Biochemist: The target is a lipocalin-like domain-containing protein from Bacteroidota, with this sequence: MILLVMVSSFTFDTPAMRYTPVGSWEYSVPGVQAGYESGTMTIAEDGKEYKITMQLNEYFKVDAENVVYKKKDISFTIYVETEEILVSGSFDGDEFKGSISYSEGDFTITAMRALK

The starting design is a 94-residue minibinder: QKRLKRKNYLYNLKLVLLDKKTKKVLTILFVRILIREVNGKEEYTVKMKEEGSEEEVAETFPSLEDAKEEVRSLRKSLREQGLKVIPGEPSIEQ

Here is the predicted structure of the unmutated complex.
Amino acid sequence: MILLVMVSSFTFDTPAMRYTPVGSWEYSVPGVQAGYESGTMTIAEDGKEYKITMQLNEYFKVDAENVVYKKKDISFTIYVETEEILVSGSFDGDEFKGSISYSEGDFTITAMRALK
Amino acid sequence: QKRLKRKNYLYNLKLVLLDKKTKKVLTILFVRILIREVNGKEEYTVKMKEEGSEEEVAETFPSLEDAKEEVRSLRKSLREQGLKVIPGEPSIEQ
């Protein structure tokens, strides 16, 4: 009976569990033009760099440029319809929150790591 | 950096038109804005072509803002006709 209480204390210091933003993220950008309001952001490691691909909708995929990741903060640029769109934000576990900036102003982007 | 190919297209857009009820793709429009200089004066031409058609509609404007307004008005008009208008990845080789 006493032994059952101690088992749960050994799971919090797993040395192989380093945080990484790598994976698939489902994002939302309320207030932007229809067709761009939500999509999938896929982050992959390529050597010492990160690559980001955004599936903006079923018919539109873009690769990010100028990707910088430091201490769970990320920034990058995408080009959509001749607009330069600056994206930045921070990861916190399975959540991402940030902003996008382009000619129409600043908008909030949020994302959740995809369960798959 | 991104100012390569400055003379062929200033704006290149694919519009996927869907039936709102069935979500079926009805057609695709390719919309482009070209700049050219005529006698020291810049002209901005909006070109529009439906996929699979040999016809291309063109209209020329005195400013980039007028040309962009035409494209915005086109997208709005299509939505008012009951179509779902989704921007798609433009073709580089067209």

Where do they meet?

Structural biologist: Every structure and every effect of a mutation here comes from computational prediction, not measurement. The site combines the target's aromatic Y36, Y59 and F60 with its polar N57, E81 and T82. On the binder's first strand, Y11 and L13 lie against target E81, and V16 against Y59. Binder R75, in the helix, forms a salt bridge with E81. Binder I86 and P87 in the fifth strand, then E89 and P90 in the following loop, run along target N57, Y59 and F60.

Biochemist: What does E89->A do to the binder?

Structural biologist: It ranks lower. Alanine keeps the backbone hydrogen bond with target Y59 and the packing against F60, so the contacts alone don't explain the drop.

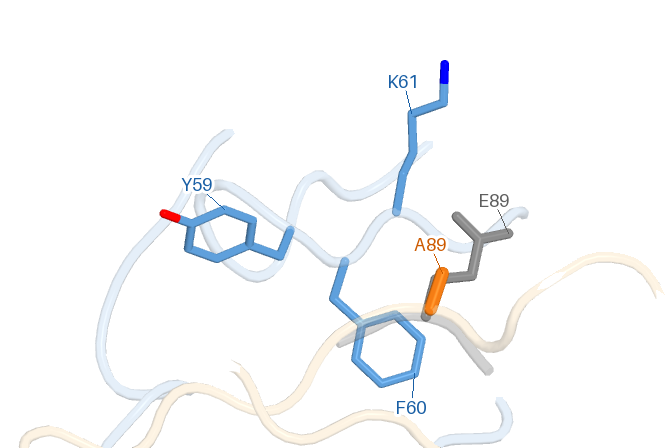
Binder E89->A beside target Y59, F60 and K61, with the old side chain gray, the new one orange and target residues blue. In every panel, a dashed line is a polar contact in that particular model; the text follows the consensus of the predictions, so the two can differ.

Biochemist: And F30->R with E89->N?

Structural biologist: That variant ranks higher and becomes the baseline. N89 keeps glutamate's contacts and adds a hydrogen bond to the backbone of target K61. Binder L13 and P87 now meet target F60 as P90 leaves it, and binder I92 reaches Y59. Position 30, in the second strand, has no lasting target contact either way, so N89 is the likelier contributor, though it isn't tested alone.

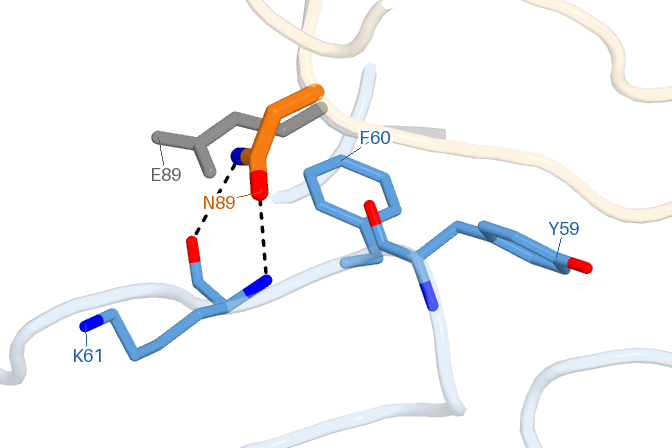
Binder E89->N with target Y59, F60 and K61.

Biochemist: What about R3->K with N89->D?

Structural biologist: The pair is predicted to be very damaging, leaving no reliable binding pose. In the baseline, the binder's loop residue R3 forms a salt bridge with target E65, and N89 bonds to the K61 backbone. Aspartate adds charge and lacks asparagine's side-chain hydrogen bond donor, which may matter, but either mutation could be responsible.

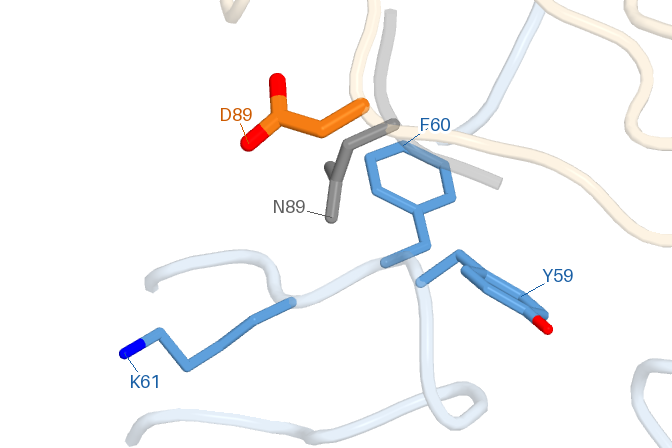
Binder N89->D with target Y59, F60 and K61.

Biochemist: How do L13->N and V25->M fare?

Structural biologist: They rank lower. Leucine rests against target F60 and E81, whereas asparagine only grazes them. M25, in a binder loop, reaches target Y59 better than valine does, but perhaps too little to offset the lost packing.

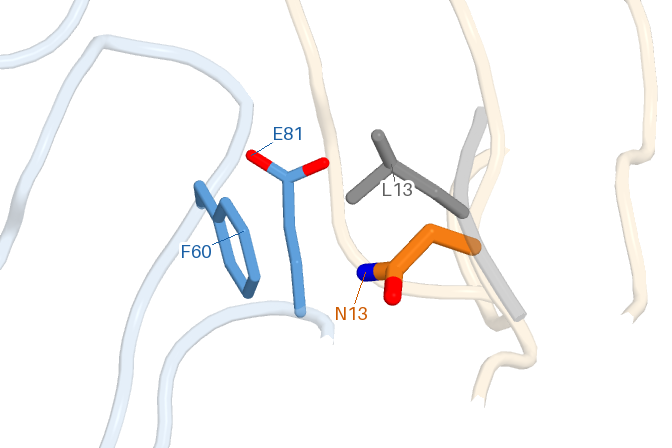
Binder L13->N with target F60 and E81.

Biochemist: And I86->W with I92->E?

Structural biologist: This ranks far lower, and the binder can't be placed with confidence. Both isoleucines lie against target Y59, and I86 also meets N57. Tryptophan may be too bulky there, or glutamate a poor partner for the ring.

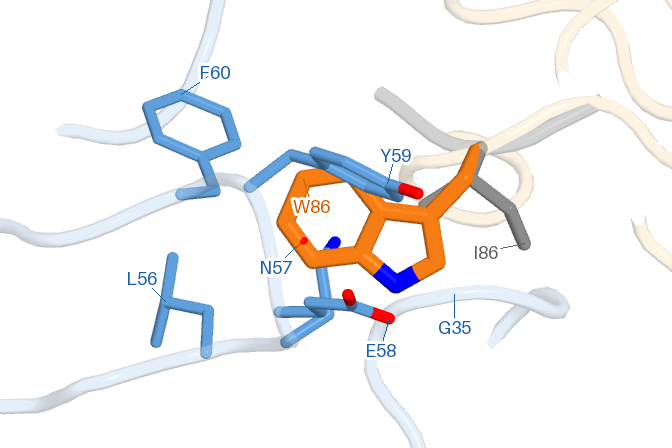
Binder I86->W, overlaid on the baseline pose, with target G35, N57, Y59 and F60.

Biochemist: What happens with V16->I and P87->N?

Structural biologist: They are predicted to be severely damaging, with no dependable pose. Baseline V16 touches target Y59, while P87 sits against Y36 and F60 and bonds through its backbone to N57. Losing proline could cost both nonpolar packing and backbone rigidity, though I16 may contribute.

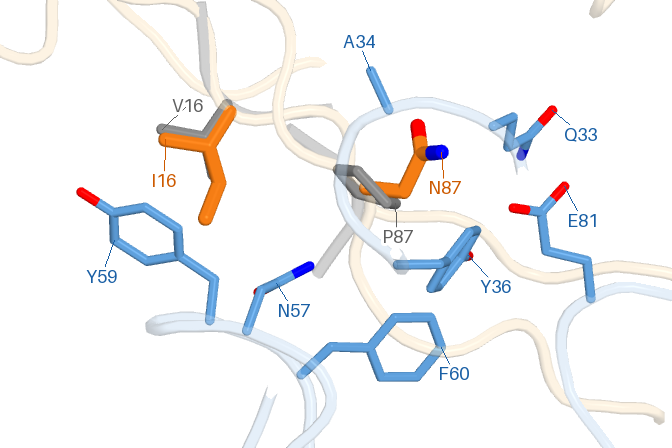
Binder P87->N and V16->I, overlaid on the baseline pose, with target Y36, N57, Y59 and F60.

Biochemist: How about K68->R with I92->T?

Structural biologist: That ranks lower. In the binder's helix, K68 touches and hydrogen-bonds to target T82. Arginine bonds to both its side chain and backbone and adds a salt bridge with target E83. However, T92 loses isoleucine's hold on target Y59, which may outweigh the new polar contacts.

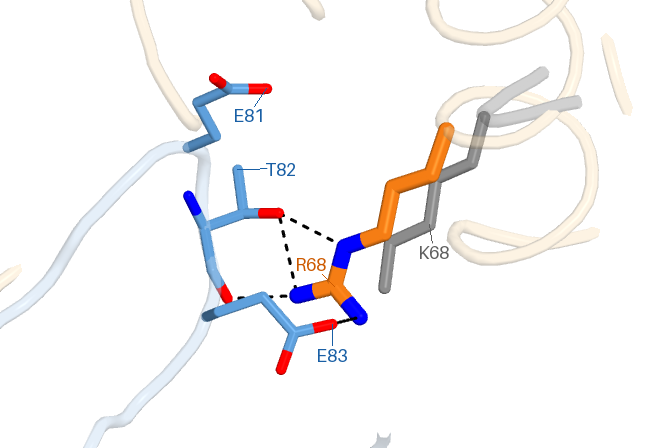
Binder K68->R with target E81, T82 and E83.

Biochemist: And L13->V with V16->T?

Structural biologist: The variant ranks much lower, and its placement is uncertain. Valine may fall short of target F60 and E81, which leucine reaches, while threonine would put a hydroxyl into the contact with Y59. The two effects can't be separated.

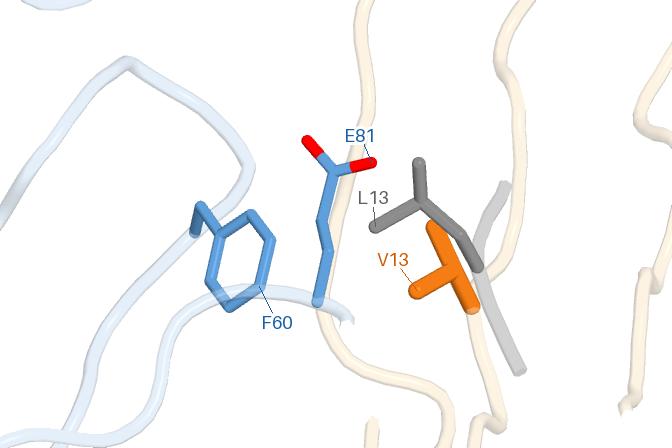
Binder L13->V with target F60 and E81.

Biochemist: What do Y9->Q and P87->I do?

Structural biologist: They are predicted to be highly damaging, and no convincing complex emerges. The binder's loop residue Y9 has no stable target contact, so suspicion falls on position 87. Isoleucine is nonpolar too, which suggests that proline's shape matters beside target Y36 and F60.

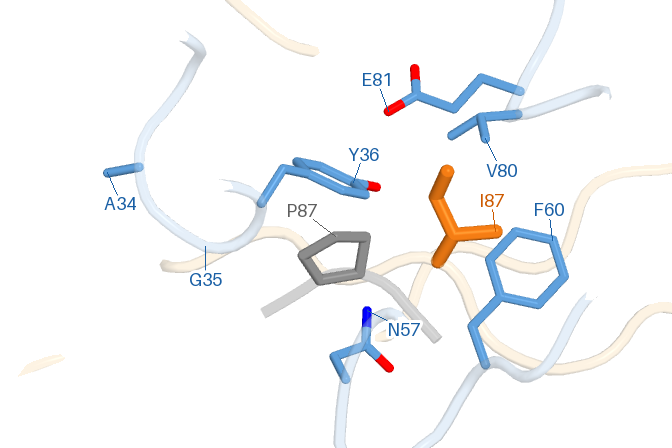
Binder P87->I with target Y36, N57, F60 and V80.

Biochemist: And V16->F with N89->E?

Structural biologist: It ranks lower. F16 still meets target Y59, but restoring glutamate removes the bond to the K61 backbone. Binder P90 replaces P87 against target F60, and I92 leaves Y59. This return toward the starting arrangement suggests that N89 helps position its neighbors.

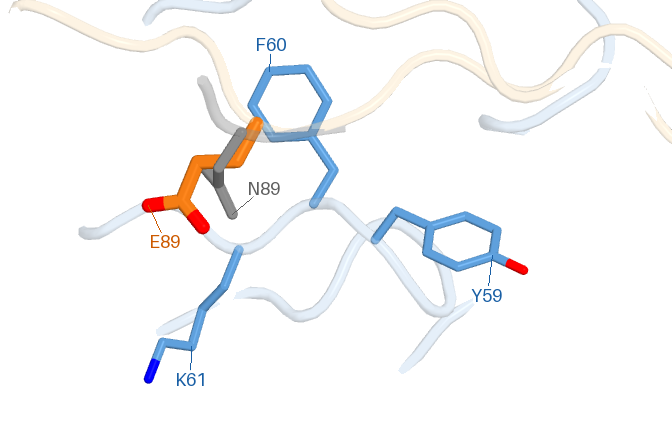
Binder N89->E with target Y59, F60 and K61.

Biochemist: What about V16->L with R75->K?

Structural biologist: That ranks far lower. L16 still touches target Y59, and K75 keeps the salt bridge with E81. The losses lie elsewhere: binder Y11 lets go of E81, and L13 of F60. Altered side-chain lengths may unsettle the first strand.

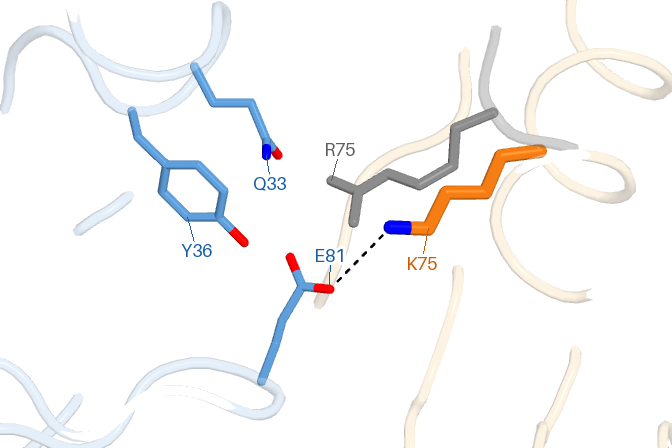
Binder R75->K with target Q33, Y36 and E81.

Biochemist: And K68->M alone?

Structural biologist: It is predicted to be very damaging, with no trustworthy pose. Methionine has a similar reach but lacks the charged amine that bonds to target T82. A polar tip seems important beside this acidic stretch.

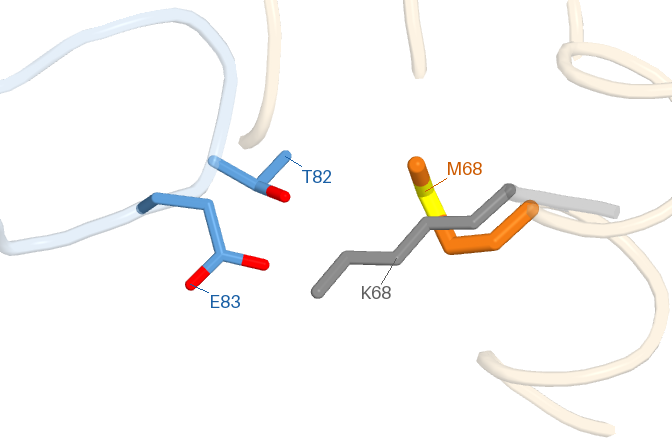
Binder K68->M, overlaid on the baseline pose, with target T82 and E83.

Biochemist: How does K2->H with V16->N compare?

Structural biologist: It ranks lower. Neither residue at loop position 2 holds on to the target, and N16 still lies against target Y59. An amide may suit that ring less well than valine's hydrocarbon.

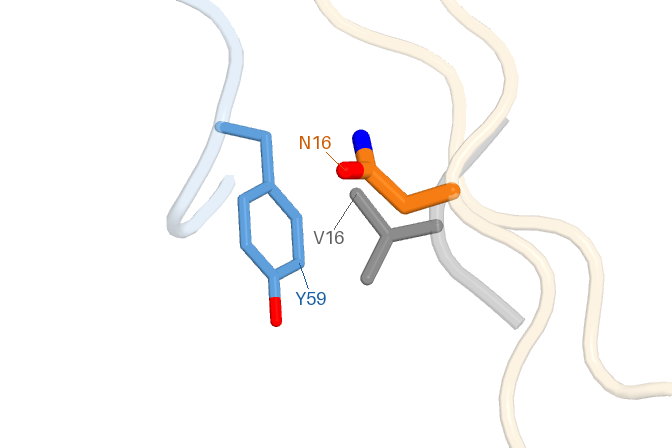
Binder V16->N with target Y59.

Biochemist: What does L13->F do?

Structural biologist: It is predicted to be advantageous and joins the baseline. Leucine meets target F60 and E81, whereas phenylalanine lies on E81 and T82, and the pose shifts. Binder V25 now rests on target Y59, R72 forms a salt bridge with E83, and R79 bonds to Q33, although Y11 loses E81. The larger ring may help by reseating the binder.

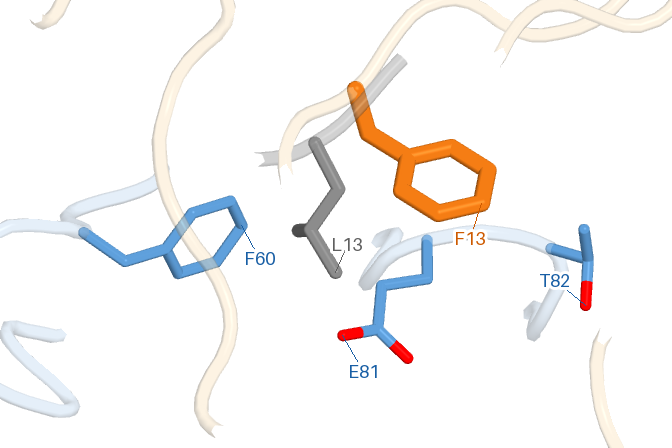
Binder L13->F with target F60, E81 and T82.

Biochemist: And F13->T with N89->F?

Structural biologist: This ranks far lower, without a reliable pose. Threonine offers target E81 and T82 much less surface, and phenylalanine's side chain can't make asparagine's bond to the K61 backbone. Either loss could matter.

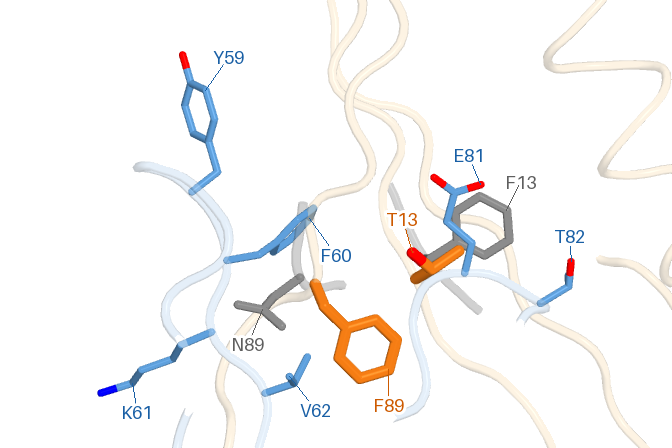
Binder N89->F and F13->T with target Y59, F60, K61, E81 and T82.

Biochemist: What about L15->K with I86->V?

Structural biologist: The pair ranks higher, and both are carried forward. On the first strand, L15 only brushes target E81, while lysine lies against it and forms a salt bridge. V86 keeps isoleucine's contacts with target G35, N57 and Y59. Binder R75 trades E81 for Q33, R79 releases Q33, and P87 gains V80. The new charge pairing is a plausible cause, but it isn't isolated.

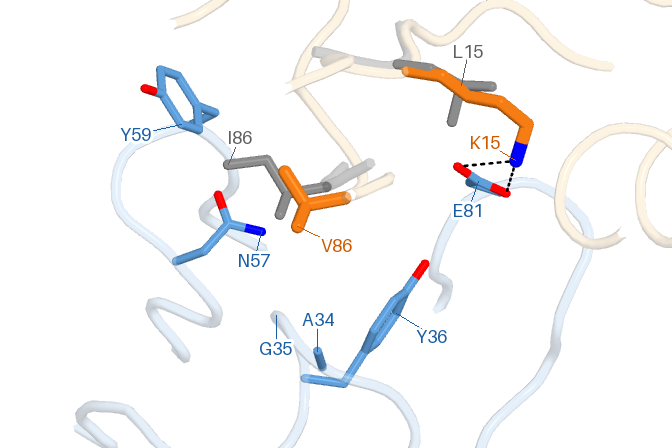
Binder I86->V and L15->K with target G35, N57, Y59 and E81.

Biochemist: And F13->H with N89->F?

Structural biologist: That is predicted to be severely damaging, leaving the pose unresolved. Histidine offers target E81 and T82 a smaller, more polar ring, but F89 again removes the amide that bonds to K61, so histidine can't be judged separately.

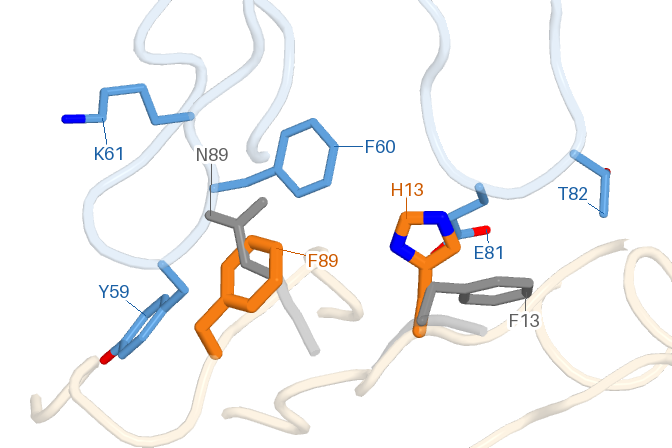
Binder N89->F and F13->H, overlaid on the baseline pose, with target Y59, F60, K61, E81 and T82.

Biochemist: How do K68->D and K84->H fare?

Structural biologist: They rank lower. Lysine in this baseline simply rests on target T82. Aspartate hydrogen-bonds to it but brings negative charge near E83, probably causing repulsion. H84, in the fifth strand, sits against target A34, which lysine hardly reaches. Binder R79 replaces R75 at target Q33, and V86 loses G35 and Y59.

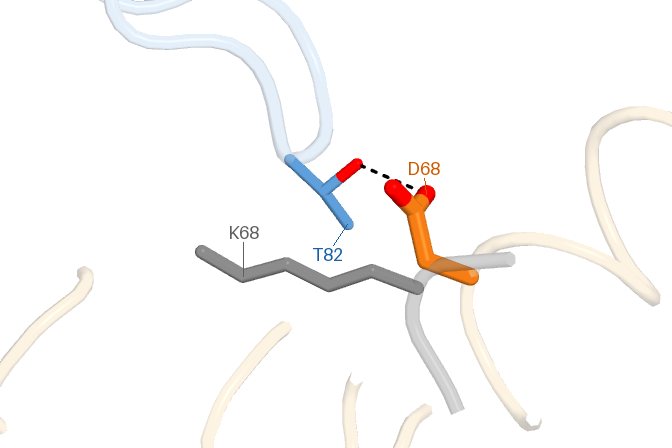
Binder K68->D with target T82.

Biochemist: Which design is best overall?

Structural biologist: The one carrying L13->F, L15->K, F30->R, I86->V and E89->N, which ranks far higher than the start and has a confidently predicted interface. Its sequence is: QKRLKRKNYLYNFKKVLLDKKTKKVLTILRVRILIREVNGKEEYTVKMKEEGSEEEVAETFPSLEDAKEEVRSLRKSLREQGLKVVPGNPSIEQ

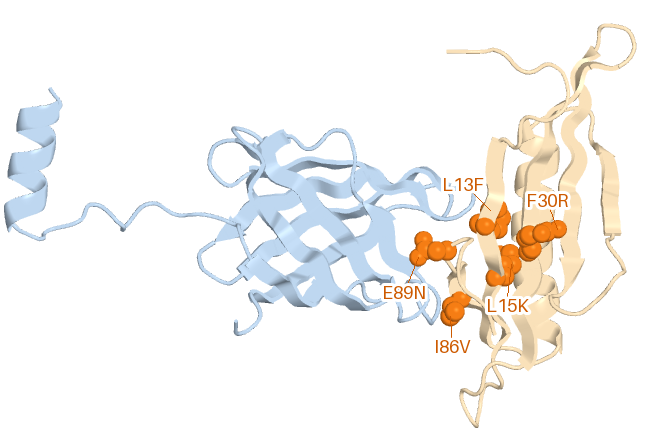
The final complex, with the target pale blue, the binder pale orange and side chains that differ from the start as orange spheres.

Biochemist: So what does this target want from a binder?

Structural biologist: Around the target's aromatic residues, the predictions favor compact nonpolar side chains: binder V16, L18, V25, V86 and I92 against Y59, and P87 against Y36 and F60. Beside them, they favor asparagine at 89, pairing backbones with target Y59 and bonding to the K61 backbone.

Along target E81 to E83, they favor phenylalanine at binder position 13, with positive charge nearby: K15 at E81, K68 at T82 and R72 at E83. Binder Y11 also covers T82, and R75 bonds to Q33.

They disfavor methionine at 68 and alanine at 89. Judging only from paired mutations, they also argue against replacing P87 or V16, smaller or polar residues at 13, tryptophan at 86, polar residues at 92, an acid at 68, and acidic or aromatic residues at 89.